# Fitting a nanobody to a SnoaL-like polyketide cyclase

A glutamate on a helix of the target, a SnoaL-like polyketide cyclase from unclassified Cyanobacteriota, draws both aromatic rings and hydrogen bonds from the starting nanobody. All structures and changes in binding described here are inferred by computation, not observed in experiments.

Target sequence: MTYRSTEQVFRDHLALAQAGDVETDLARNFAPDCVPLTRFGTFMGHAGVRDVAQLVAEQLGPATYDYKTVGWSGELAFLEWTAATDRATIPDGADSFLIQAGQIRAMTIHDSVYPPSTASPQE

Starting nanobody: QVQLQESGGGLVQPGGSLRLSCAASGSISSDMSRGWYRQAPGKQRELVAAIFSSGRTVYADSVKGRFTISRDNAKNTVYLQMNSLKPEDTAVYYCTAFDPRTKESYWGQGTQVTVSS

Co-folded model of the target and the binder:
Amino acid sequence: MTYRSTEQVFRDHLALAQAGDVETDLARNFAPDCVPLTRFGTFMGHAGVRDVAQLVAEQLGPATYDYKTVGWSGELAFLEWTAATDRATIPDGADSFLIQAGQIRAMTIHDSVYPPSTASPQE
Amino acid sequence: QVQLQESGGGLVQPGGSLRLSCAASGSISSDMSRGWYRQAPGKQRELVAAIFSSGRTVYADSVKGRFTISRDNAKNTVYLQMNSLKPEDTAVYYCTAFDPRTKESYWGQGTQVTVSS
């Protein structure tokens, strides 16, 4: 059996997350029993990922993510990102991913949510 | 379009309790998740608690064991029971609703909670 590499899974996830296509991302890239670890606690499975995505979307509204640092080694992937919208600014997004057998098995998510900028966003 | 109205804020002594209510009107549905956020002056807005359509709840670590979110779908109302209040809980509290189909979020105007002797 040949699985997609860490890079292939991670790049596909980043593209689908940017497009806001959570359901395709889940079907292609997330293990059914994946575990997101967040500042709000531990989530479980695809339902857990949907809940996390809803929390982010609620805080930001429609967003274009700026992927600042994208890296992988072995089974680990790392992302630093920012977003700025008319609802909020996240200047310090940081995610890590455990990718095994062509699927995300676990991830960590860090972000701090700030009020929107009073000046034009730098995106 | 969804309108949200918070009530129940006020001044309370440390160790006391308050119950916040958030009534929703308009195109609210039980498929929407509901939540409470808070923001103190000079601090970032933070999620306090959320309740999903499945009934799953999440809480910020700073309020676990002290705060309880609940919803009454017949009244389109969510509640935040706040027990063992601390001065650090002082903030404006906002209720929210999120429509997972349209990705729209709705926010109330906020209610002040002040915990002080």

Numbering is sequential along each chain and follows no antibody scheme, and the target's glutamate is E58. Each candidate carries a replacement in the template, the best nanobody so far.

## Y59L

Q: What happens when leucine replaces Y59 in the binder's CDR2 loop?

A: Predicted binding is about the same, and the template stays. The tyrosine only grazes target F40 and leucine makes no lasting contact, so the ring seems to contribute little.

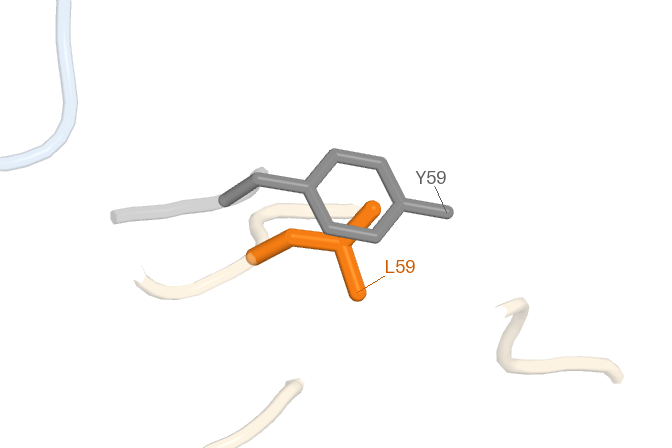
Y59L has no target residue near enough to draw; close-ups show the old side chain in gray, the new in orange and target residues in blue. Only one of the repeated predictions is pictured each time, with dashes for its possible hydrogen bonds; the discussion ignores those that don't recur across predictions.

## F52Q

Q: How does glutamine fare in place of F52 in CDR2?

A: This candidate is expected to be a much weaker binder. Phenylalanine rests against target D51 and L55, whereas glutamine yields no reliable model of the complex. A flexible, polar amide probably covers the target's leucine poorly.

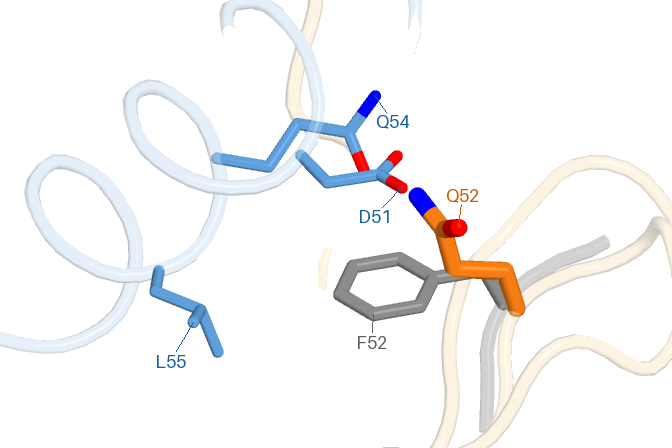
F52Q, overlaid on the template's pose, with target D51, Q54 and L55.

## F98N

Q: What follows when F98 in CDR3 becomes asparagine?

A: A weaker binder is expected. The ring lies across target Q54, A57 and E58, and without it the nanobody cannot be placed with confidence. Asparagine may be too small and polar to cover this stretch of helix.

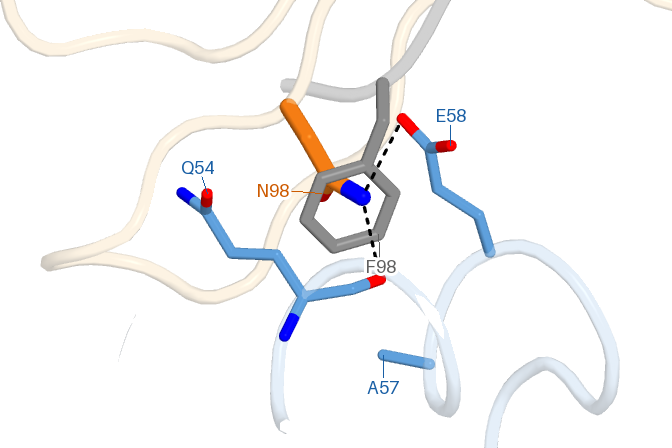
F98N beside target Q54, A57 and E58.

## P100D

Q: What does aspartate do in place of P100 in CDR3?

A: The candidate is expected to be a stronger binder and becomes the template. Neither residue touches the target steadily, so local contacts do not explain the gain. Elsewhere, binder Q44 comes to rest against target Y114.

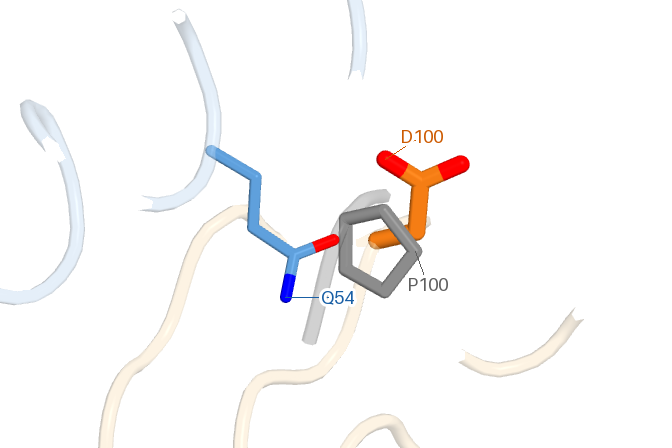
P100D near target Q54.

## Y59D

Q: How does the binder respond to aspartate at Y59 in CDR2?

A: Binding is predicted to weaken. The faint touch on target F40 goes, binder Q44 leaves target Y114, and binder R56 leaves target F43. Since leucine is tolerated here, the cost may come from adding charge or losing hydrophobic bulk.

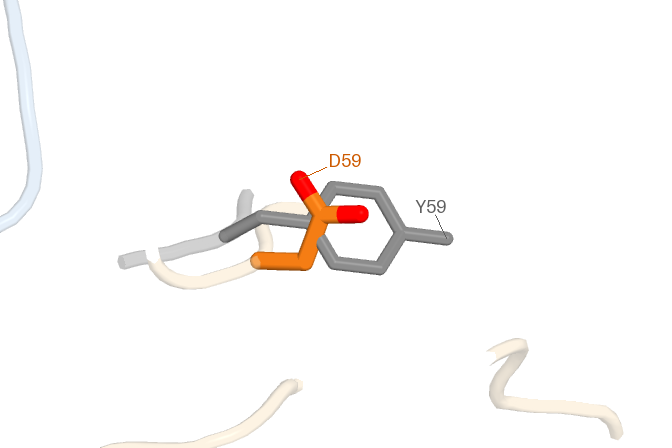
Y59D, with no target residue close enough to show.

## S33M

Q: What comes of exchanging S33 in CDR1 for methionine?

A: A much stronger binder is expected, and S33M joins P100D in the template. Serine hydrogen-bonds to target Q54, while methionine lies against Q54, L55 and E58. Its long, nonpolar side chain plausibly suits the leucine and the carbon stems of the polar residues.

The pose also shifts. Binder S53 now hydrogen-bonds to target Q54 through backbone and side chain, and binder Q44 moves from target Y114 to P115. Binder Y37 and L47 lose contact with target Q59 and L55, respectively. The gain may reflect this whole rearrangement.

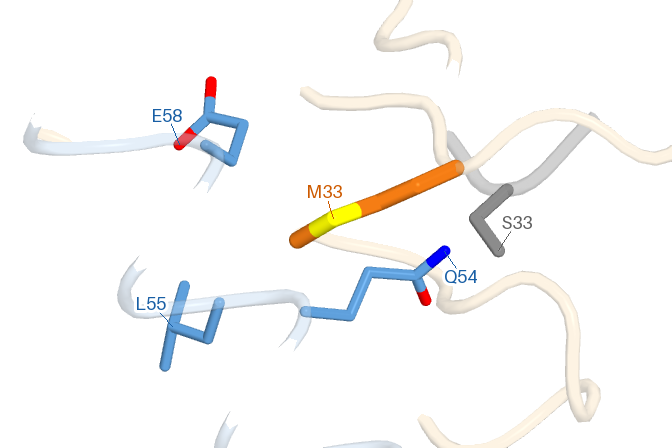
S33M with target Q54, L55 and E58.

## F98I

Q: How does isoleucine compare with F98 in CDR3?

A: It is expected to make a far weaker binder. The template's ring sits on target A57 and E58, but isoleucine gives no trustworthy pose. Hydrophobicity alone seems insufficient here.

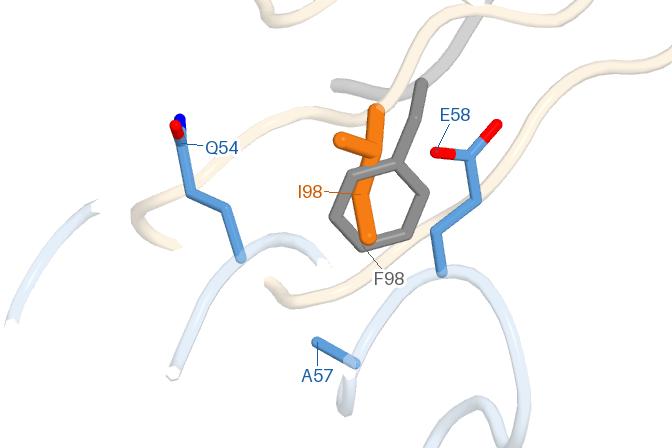
F98I with target Q54, A57 and E58.

## D100Q

Q: What if D100 in CDR3 becomes glutamine?

A: The prediction is a weaker binder. Aspartate only brushes target Q54 and A57. Glutamine settles against Q54, while binder S53 loses its hydrogen bonds to that residue, so the closer contact may disturb a neighbouring interaction.

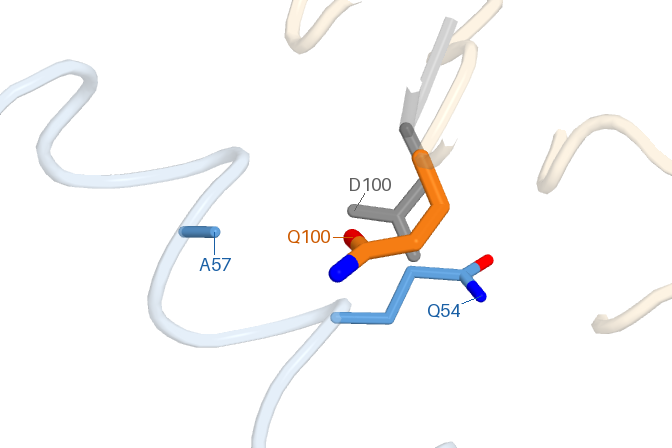
D100Q near target Q54 and A57.

## F98Y

Q: What is the effect of tyrosine at F98 in CDR3?

A: This candidate is expected to be a weaker binder. Tyrosine keeps the contacts with target A57 and E58 and adds Q54. Binder D100 also moves against target Q54, and binder S53 loses its hydrogen bonds there. The extra hydroxyl may crowd this part of the interface.

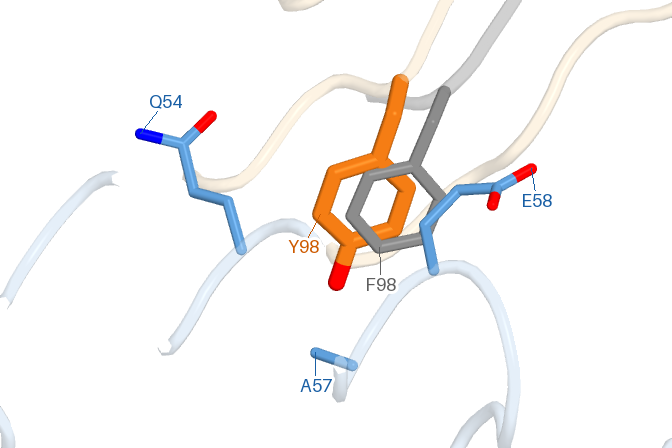
F98Y alongside target Q54, A57 and E58.

## D100S

Q: How does serine perform in place of D100 in CDR3?

A: Weaker binding is expected. Aspartate's light touch on target Q54 and A57 gives way to firmer contact with Q54, and the hydrogen bonds from binder S53 disappear. Small serine and larger glutamine behave alike, which suggests that aspartate's charge matters more than its size.

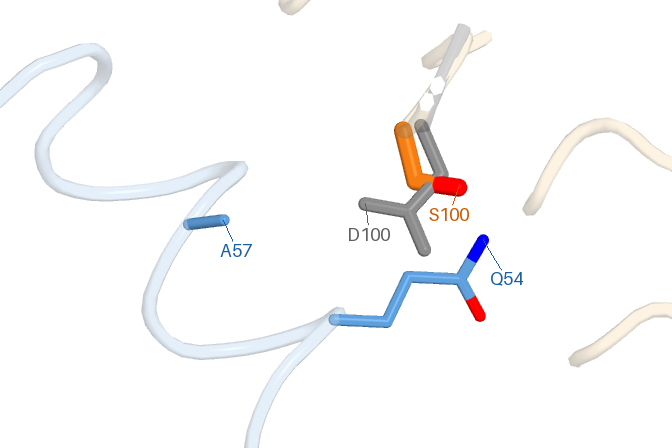
D100S with target Q54 and A57.

## F98L

Q: Where does leucine at F98 in CDR3 leave the design?

A: It is expected to be a much weaker binder. Leucine keeps target E58 but trades A57 for Q54. Binder T96 gains a hydrogen bond to target E58 and binder D100 meets target Q54, while binder S53 loses its bonds to Q54. Taken together, the replacements at position 98 point to a preference for a flat, unsubstituted ring.

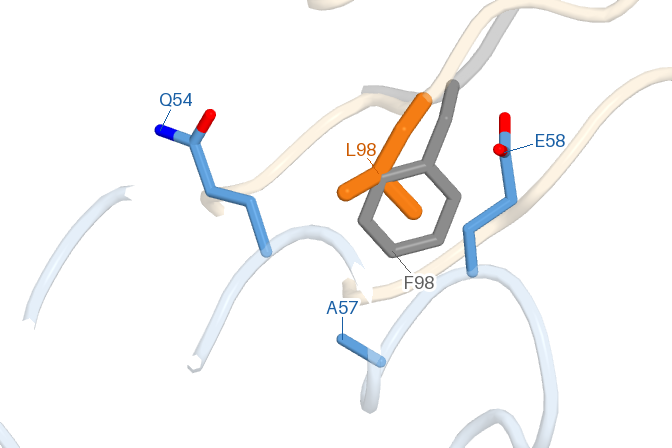
F98L next to target Q54, A57 and E58.

## S105N

Q: What changes when S105 in CDR3 becomes asparagine?

A: Expected binding hardly changes, so serine stays. A hydrogen bond to target R87 becomes a packing contact with the same residue. Either the exchange is roughly even or this contact matters little.

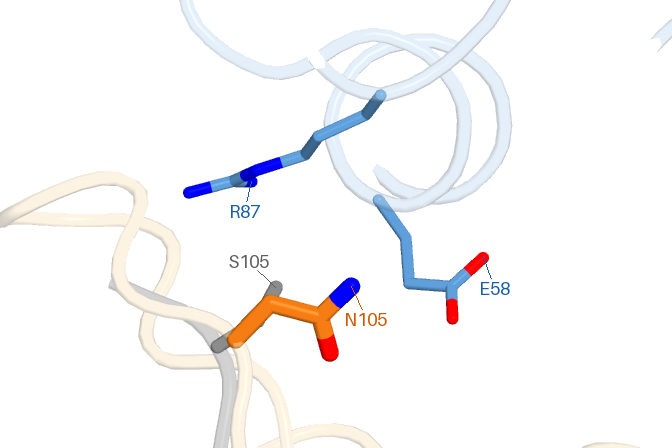
S105N with target E58 and R87.

## F52N

Q: What results from asparagine at F52 in CDR2?

A: A far weaker binder is expected. The ring now meets target F43, D51 and L55, and asparagine leaves the complex without a dependable pose. As with glutamine, an amide appears to be a poor partner for this largely hydrophobic patch.

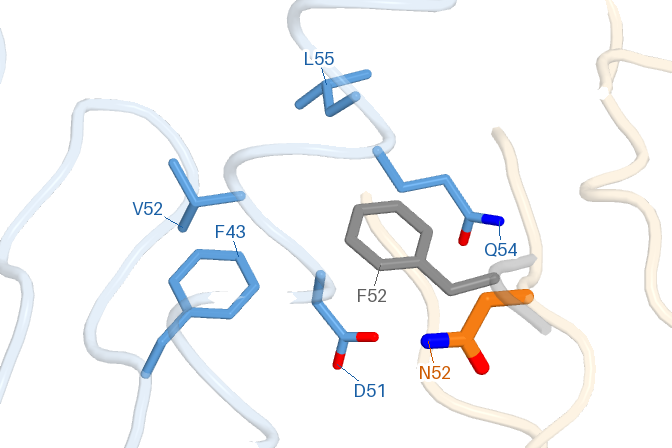
F52N, overlaid on the template's pose, with target F43, D51, V52, Q54 and L55.

## T96K

Q: How does lysine fare at T96 in CDR3?

A: The candidate is expected to bind about as well as the template and is not kept. Threonine skims target E58, whereas lysine lies against it, forms a salt bridge and hydrogen-bonds to its backbone. The cost of stripping water from the charges and immobilizing a long side chain may cancel the benefit.

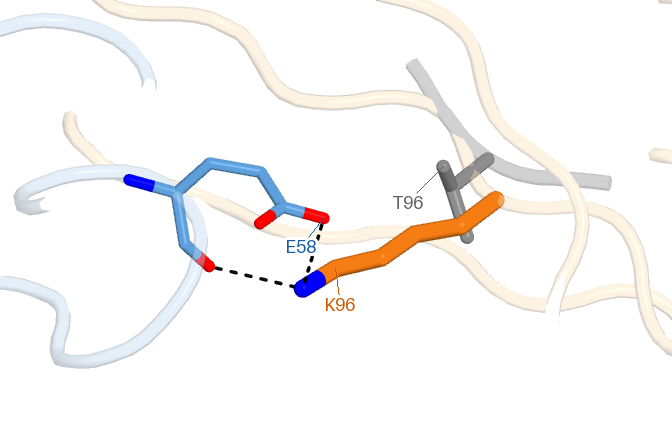
T96K beside target E58.

## S54R

Q: What does arginine do in place of the binder's S54 in CDR2?

A: Predicted strength is essentially unchanged, and the template stands. A hydrogen bond to target D51 is lost, arginine sits near the like charge of target R50, and binder D100 meets target Q54 as binder S53 lets go of it. These mostly unfavorable changes do not explain the neutral result, and they caution against blaming earlier setbacks on the S53 bonds alone.

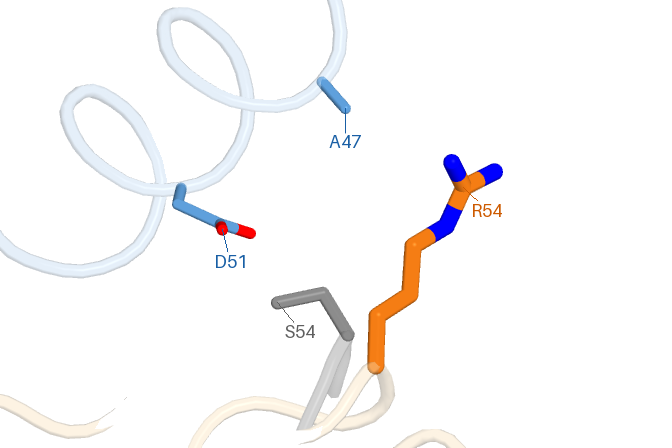
S54R with target A47 and D51.

## V58I

Q: What happens when V58 in CDR2 becomes isoleucine?

A: This candidate is expected to be a stronger binder and becomes the template. Valine contacts target F40, and isoleucine keeps that contact while also reaching target L55. Its extra carbon probably fills space between these hydrophobic side chains.

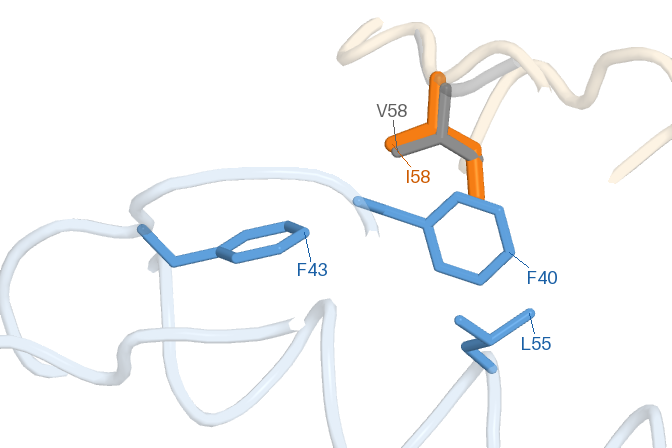
V58I with target F40, F43 and L55.

## S33M, V58I and P100D together

The best design overall carries these replacements. It has a confidently modelled interface and is expected to be a much stronger binder than the starting nanobody.

Final sequence: QVQLQESGGGLVQPGGSLRLSCAASGSISSDMMRGWYRQAPGKQRELVAAIFSSGRTIYADSVKGRFTISRDNAKNTVYLQMNSLKPEDTAVYYCTAFDDRTKESYWGQGTQVTVSS

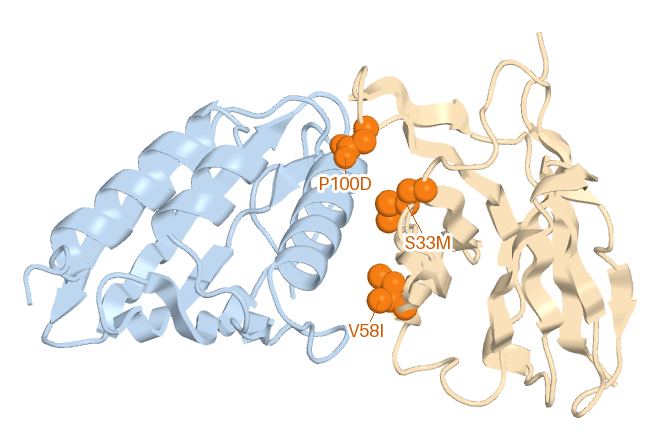
The final complex, with the target in pale blue, the binder in pale orange and side chains that differ from the start as orange spheres.

## What this target wants from a binder

The predictions favor nonpolar cover over the target's helix from D51 to E58 and over its nearby F40 and F43. On the binder, that means methionine at 33, phenylalanine at 52 and 98, and isoleucine at 58. Around this core, binder Y37, S53 and R56 hydrogen-bond to target E58, Q54 and the T42 backbone, respectively, though no candidate tests these residues directly. Aspartate is preferred at binder position 100 despite making little contact.

The predictions disfavor amides at binder position 52, aspartate at 59, and every alternative tried at 98, even tyrosine. Binder positions 54, 96 and 105 tolerate the replacements tried, and an added salt bridge to target E58 brings no expected gain. Well-shaped hydrophobic side chains appear to count for more here than extra polar contacts.